# Tuning a minibinder against a bacterial YchJ-like protein

The starting design is an 88-residue minibinder modelled against a bacterial YchJ-like middle NTF2-like domain-containing protein. It meets the target mainly through its first helix, fourth strand and C-terminal loop.

Target: MSSVAPTCHCGSENAFIDCCDRYLSGAESAPTAEALMRSRYSAFCLRNPDYLLATLQKDIRAKETRKALLKSFAGTQWRQLKVIRCQRGLLGDKAGEVEFAAFFTQDDEGGQLHERSRFVFEDERWFYVDGDILPPISLSRNEPCWCGSGRKLKKCHLA

Starting binder: DDDDLPKNYFARVDVRLTNKDKTKSEDHTVDIAASSKELLRDEATRRVVEIVASSGPEFSAENFILTRLDKDGNILKKAEYDYGRMFR

This is the structural model for those sequences.
């Protein structure tokens, strides 16, 4: 048995069991819009359609299918999440927004999803509603690579 | 940026926009260039965002096709990328 717990997919640098796993397992509900967004990202990394469906706002959930969601997982590997900005989405709020950039590979080539996602608090839980796709953020050659390796971009995926 | 890299990576972006019930569609094609494969994907996404924004609120995109080209226009690789359904 390993003595080192794996770090969370969401990039918080906390152990997974102390971070998104609390919400993914159903032991707790996400207390903020940001926590929900991070847990949904972890669910995409784990290809967990049931958590993703359960955390969609009810009107949005009614329009989604498990089959379509499973199909959307195909060929995508999520590499890193950067939470850029949160607006509202705290205890006592009824709505919140989380802006993030999520980096991935498809067919061994990198890509980025930059989104401002909207969340609502209903029935004592946070739910994802929708979001606006934004232009990709720029990384300089001397920043850490988008792939999550910790190497500079110029020495990783620009080499 | 301290590194001025030439834009030696070329591609064509094809995107189909559809309305909510998919009874209408628009096809758009644009040519792009960038200094790396990763930046090419980023530029493609940027151009798709612009196209969607300019076409009206009833239209959206689910994917786009990125066709990588050499300097003479020969196809090097063609790939389809998920755009609007990745975080549903």
């Amino acid at each position: 048995m390993s003595s080192v717990a794996p770090t969370c997919h969401c990039g918080s640098e906390n152990a997974f069991i102390d971070c998104c796993d609390r919400y993914l397992s159903g032991a707790e509900s996400a207390p903020t819009a940001e926590a929900l967004m991070r847990s949904r990202y972890s669910a995409f990394c784990l290809r967990n359609p049931d958590y993703l469906l359960a955390t969609l706002q009810k009107d949005i959930r009614a329009k989604e299918t498990r089959k379509a969601l499973l199909k959307s997982f195909a060929g995508t590997q999520w590499r890193q999440l950067k939470v850029i900005r949160c607006q509202r989405g705290l205890l006592g709020d009824k709505a919140g927004e989380v802006e993030f950039a999520a980096f991935f590979t498809q067919d061994d080539e990198g890509g980025q999803l930059h989104e401002r996602s909207r969340f609502v608090f209903e029935d004592e839980r946070w739910f994802y509603v929708d979001g606006d796709i934004l232009p990709p953020i720029s990384l300089s050659r001397n920043e850490p690579c988008w792939c999550g390796s910790g190497r500079k971009l110029k020495k990783c995926h620009l080499a | 940026d301290d590194d001025d890299l030439p834009k030696n990576y070329f591609a064509r972006v094809d995107v189909r926009l559809t309305n909510k019930d998919k009874t209408k569609s628009e096809d758009h094609t644009v040519d792009i260039a960038a200094s790396s494969k990763e930046l090419l994907r980023d530029e493609a996404t940027r151009r798709v965002v612009e196209i969607v924004a300019s076409s009206g609120p009833e239209f959206s995109a689910e994917n786009f096709i990125l066709t990588r080209l050499d300097k003479d226009g020969n196809i090097l690789k063609k790939a389809e990328y998920d755009y609007g359904r990745m975080f549903r």

The binder's helix runs along target Leu134 to Pro136 and also reaches Phe104, Trp146 and His157. Its strand makes polar contacts with target Glu109, while its C-terminal loop sets Phe87 in a largely aromatic pocket that includes target Tyr41, Phe44, Trp78 and Phe100.

Each trial alters the best design so far, called the template. All structures and outcomes here are computed, and only experiments could confirm them.

## Trial 1: Glu80Gln

Glu80Gln is expected to make little difference, so the template stays. Neither side chain at this strand position keeps contact with the target, which probably explains why the charge is dispensable.

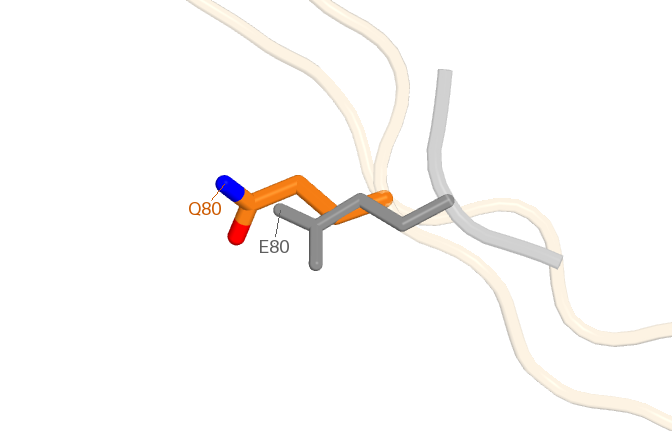
Glu80Gln, with the old side chain gray and the new one orange; target residues, blue in close-ups, are too distant to appear. Each close-up shows one of several predicted models, with close polar atoms joined by dashes; the text counts only contacts that most of the models share.

## Trial 2: Glu38Tyr

Glu38Tyr is predicted to stabilize the complex greatly and enters the template. On the binder's helix, glutamate lay against target Trp146 and His157; tyrosine lies against Trp146 and Gly110. An aromatic ring plausibly covers this surface better than a carboxylate, which is costly to shield from water. Binder Leu39 also gains contact with target Leu158, though binder Arg88 loses its backbone hydrogen bond to target Arg40.

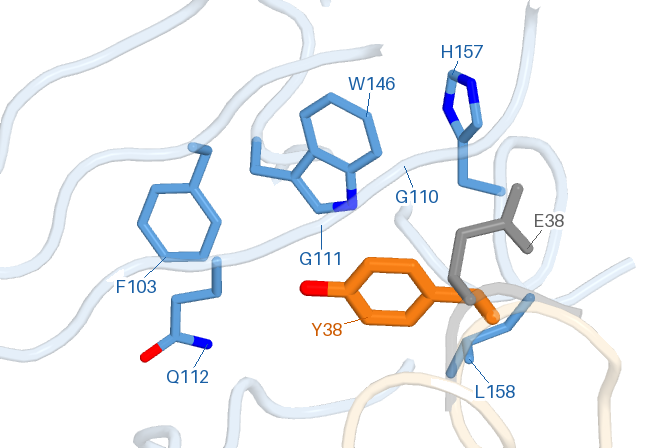
Glu38Tyr among target Gly110, Gln112, Trp146, His157 and Leu158.

## Trial 3: Arg46Pro

Arg46Pro is far inferior by the score and is dropped. The arginine only grazes target Pro135, Pro136 and Ser138, yet the proline variant cannot be placed reliably on the target. Proline lacks the backbone NH that a helix needs, so it probably distorts the helix carrying much of the interface.

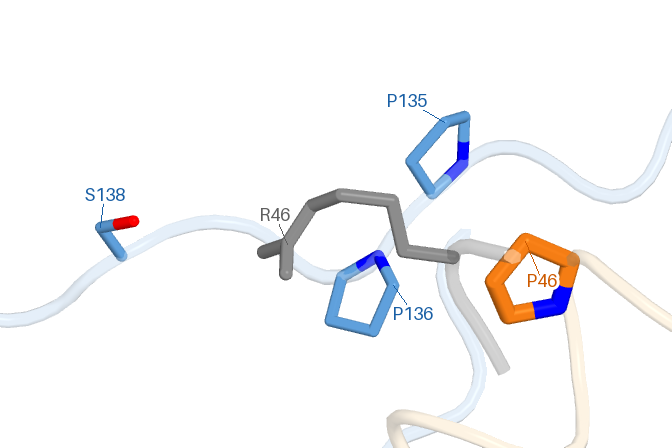
Arg46Pro beside target Pro135, Pro136 and Ser138.

## Trial 4: Asp42Asn

Asp42Asn is expected to help and is kept. Both residues rest on target Pro136 from the helix, and binder Tyr81 loses its hydrogen bond to target Glu109, so the contacts offer no clear explanation. A neutral amide may be easier than a charge to place against a nonpolar proline ring.

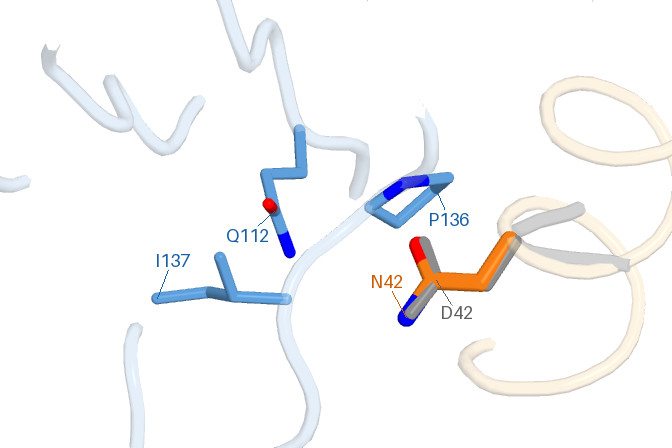
Asp42Asn with target Gln112, Pro136 and Ile137.

## Trial 5: Phe87Met

Phe87Met gives a design that is superior by the score and becomes the template. Like phenylalanine, methionine nestles among target Tyr41, Phe44, Trp78, Phe100 and Leu113. Next door, binder Arg88 regains its backbone hydrogen bond to target Arg40, and both touches and hydrogen-bonds to target Tyr128. The flexible methionine may let this version of the loop settle better.

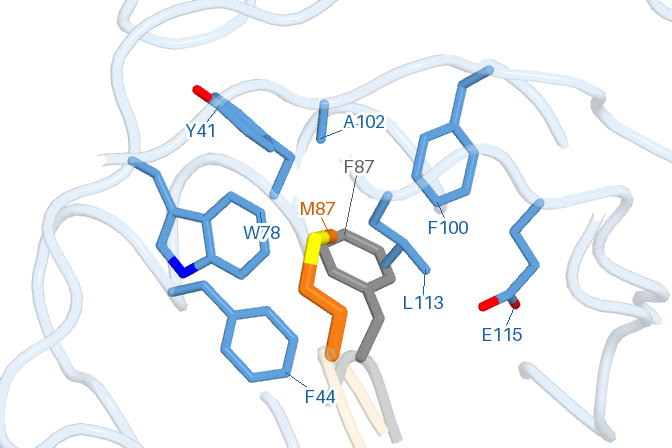
Phe87Met among target Tyr41, Phe44, Trp78, Phe100 and Leu113.

## Trial 6: Thr45Val

Thr45Val leaves predicted stability about the same and is not adopted here. These similarly shaped side chains both lean on target Pro136 from the helix, suggesting that the threonine hydroxyl contributes little.

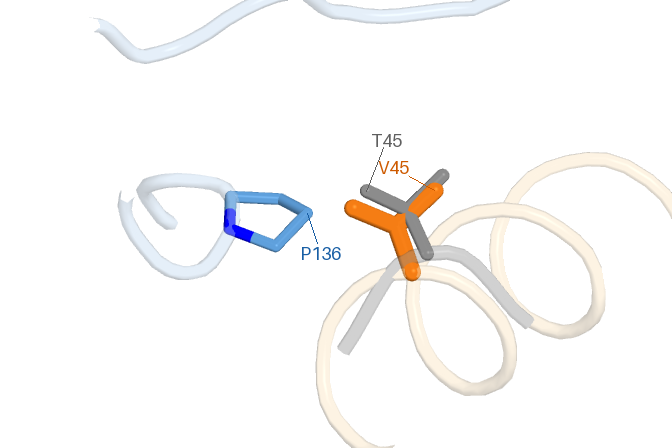
Thr45Val next to target Pro136.

## Trial 7: Leu5Met/Asn42His/Lys77Arg

Together, Leu5Met/Asn42His/Lys77Arg are predicted to destabilize the complex, and none is kept. In the binder's N-terminal loop, Met5 loses leucine's glancing contact with target Arg141, whose salt bridge shifts from binder Asp2 to Asp3. Binder His42 still meets target Pro136, and binder Arg77 preserves the salt bridge to target Glu109. These similar contacts do not explain the decline, and no single change can be blamed.

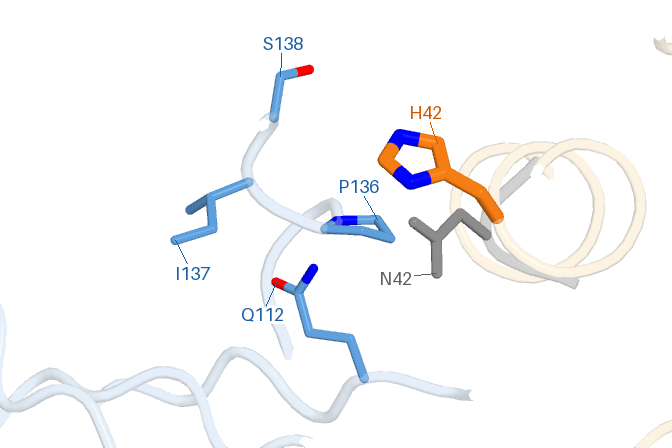
Asn42His with target Gln112, Pro136, Ile137 and Ser138.

## Trial 8: Thr45Val/Tyr81Arg/Met86Gly

The combination Thr45Val/Tyr81Arg/Met86Gly is expected to help, and all three changes join the template. Binder Val45 stays on target Pro136. On the strand, Tyr81 only skimmed target Gln106 and Glu109, whereas arginine lies against Gln106, hydrogen-bonds to it and forms salt bridges with Asp107 and Glu109.

In the loop, Gly86 gives up methionine's packing against target Trp78 and Phe104 and only brushes Leu113, Glu115 and Ile133. Nearby, binder Met87 gains a backbone hydrogen bond to target Arg40, and binder Arg85 reaches target Ser72.

A positive charge facing an acidic patch is an attractive explanation, and glycine may let the loop reseat, but neither change is tested alone. Thr45Val by itself was neutral.

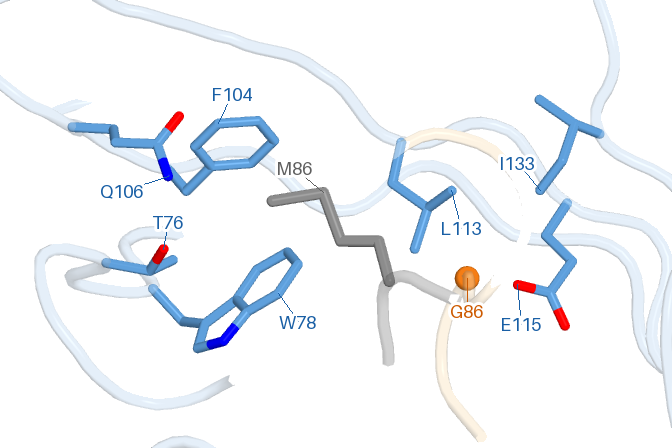
Met86Gly with target Trp78, Phe104, Leu113, Glu115 and Ile133.

## Trial 9: Arg85Lys

By the score, Arg85Lys roughly ties with the template, which stands. Lysine keeps this loop position's salt bridge to target Glu64 but loses the contact with Ser72, so that contact appears to matter little.

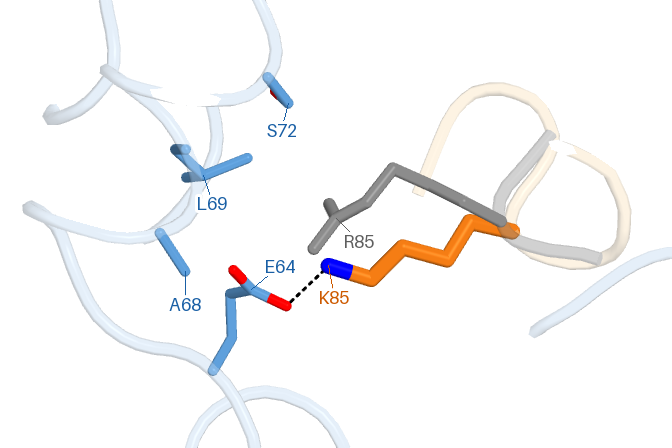
Arg85Lys near target Glu64, Ala68, Leu69 and Ser72.

## Trial 10: Met87Phe

The reversal Met87Phe is expected neither to help nor to hurt, so methionine stays. Phenylalanine keeps the backbone hydrogen bonds to target Arg40 and Glu115 and most pocket contacts, trading Trp78 for packing against Met37, Arg40 and Tyr128. Methionine's earlier advantage thus seems to depend on its surroundings, which now include binder Gly86.

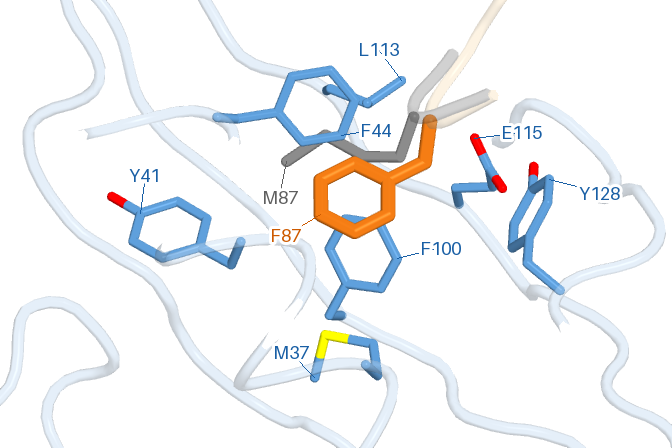
Met87Phe among target Met37, Tyr41, Phe44, Phe100 and Tyr128.

## Trial 11: Asp3Glu

No real shift in stability is predicted for Asp3Glu, and it is left out. The change lengthens an acidic side chain in the N-terminal loop, but neither version holds a lasting contact with the target.

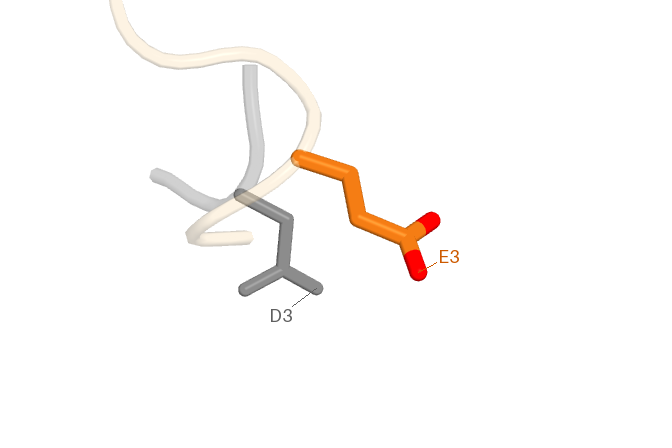
Asp3Glu, with the old binder overlaid on the new pose and no target residue near enough to draw.

## Trial 12: Met87Ile

Met87Ile is expected to hurt and is rejected. Isoleucine touches the same pocket residues, but the backbone hydrogen bonds to target Arg40 and Glu115 disappear. Binder Arg85 and Arg88 also lose their packing against target Ser72 and Ile60, respectively. Unlike methionine and phenylalanine, isoleucine branches at the beta carbon, which may keep the loop backbone from seating.

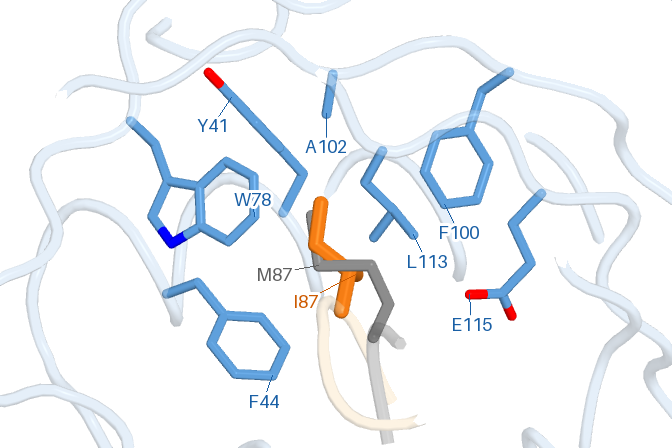
Met87Ile among target Tyr41, Phe44, Trp78, Phe100 and Glu115.

## Trial 13: Tyr83Trp

Tyr83Trp comes out about level by the score, leaving the template unchanged. Either ring at this loop position covers target Ile133, and the larger one finds no additional partner.

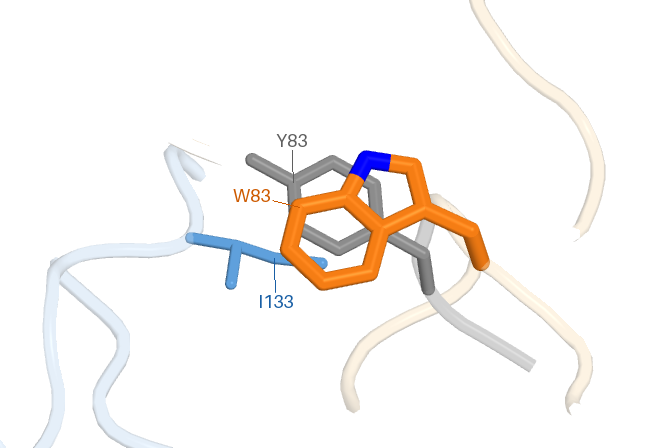
Tyr83Trp beside target Ile133.

## Trial 14: Asp31Glu

Asp31Glu is predicted to be neutral and is not carried forward. This position on the binder's second strand keeps its charge and engages the target in neither form.

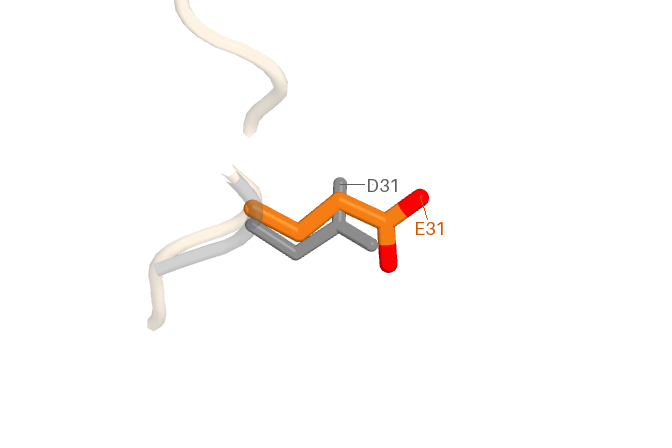
Asp31Glu, with no target residue close enough to show.

## Trial 15: Ser36Thr

With Ser36Thr, expected stability hardly moves, so serine remains. In the loop before the helix, serine hydrogen-bonds to the backbone of target His157 and touches Leu158, while threonine only skirts both. That hydrogen bond seems to be worth little, as it also vanishes without penalty in the Tyr83Trp variant.

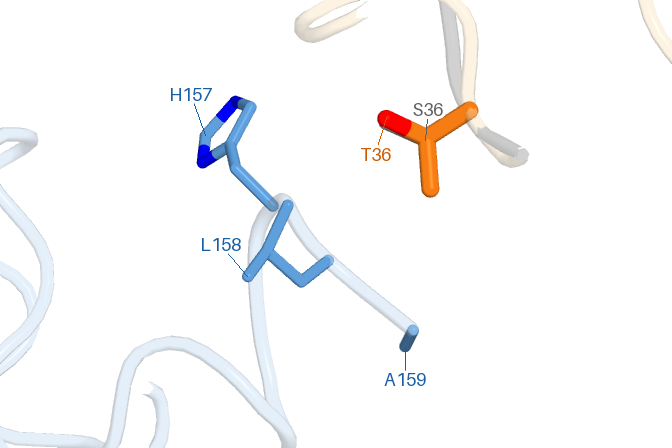
Ser36Thr near target His157, Leu158 and Ala159.

## Trial 16: Lys37Ala

Lys37Ala is neither superior nor inferior by the score, and the template holds. This helix lysine has only a marginal contact with target Glu109, which alanine loses. Binder Lys77 and Arg81 already pair with that glutamate, so another positive charge may be redundant.

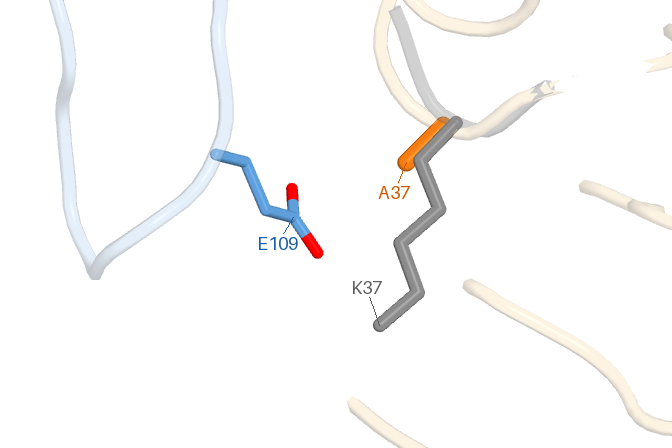
Lys37Ala near target Glu109.

## The resulting design

The best design is that of trial 8, carrying Glu38Tyr/Asp42Asn/Thr45Val/Tyr81Arg/Met86Gly/Phe87Met. It is far superior to the start by the score, and its interface is predicted with confidence.

Final binder: DDDDLPKNYFARVDVRLTNKDKTKSEDHTVDIAASSKYLLRNEAVRRVVEIVASSGPEFSAENFILTRLDKDGNILKKAERDYGRGMR

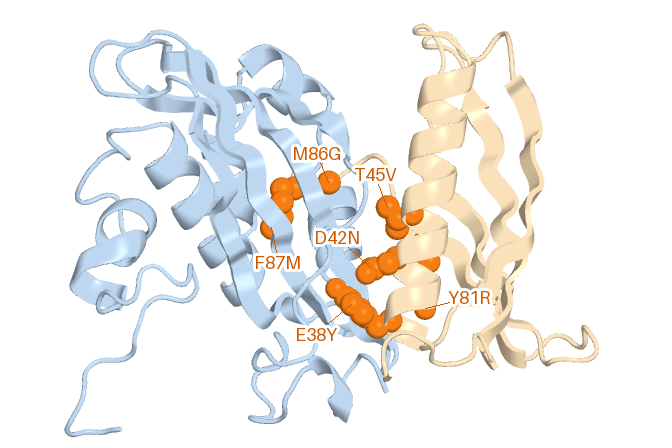
The final complex, with the target pale blue, the binder pale orange and side chains that differ from the start as orange spheres.

## What this target wants from a binder

On the binder's helix, the predictions favor tyrosine at 38 against target Trp146 and Gly110, the largest gain from one change. Facing target Pro136, they favor asparagine over aspartate at 42 and accept valine or threonine at 45. Binder Arg41 and Val49 extend this face but are never varied.

On the strand, the favored design places positive side chains at 77 and 81 by target Asp107 and Glu109, although Arg81 is tested only alongside Val45 and Gly86. In the C-terminal loop, position 87 fills the aromatic pocket with methionine or, in the final background, phenylalanine. Tyrosine or tryptophan serves at 83, and arginine or lysine at 85.

The predictions argue against proline at helix position 46, beta-branched isoleucine at 87 and the Leu5Met/Asn42His/Lys77Arg combination. They offer little reward for conservative changes away from the interface.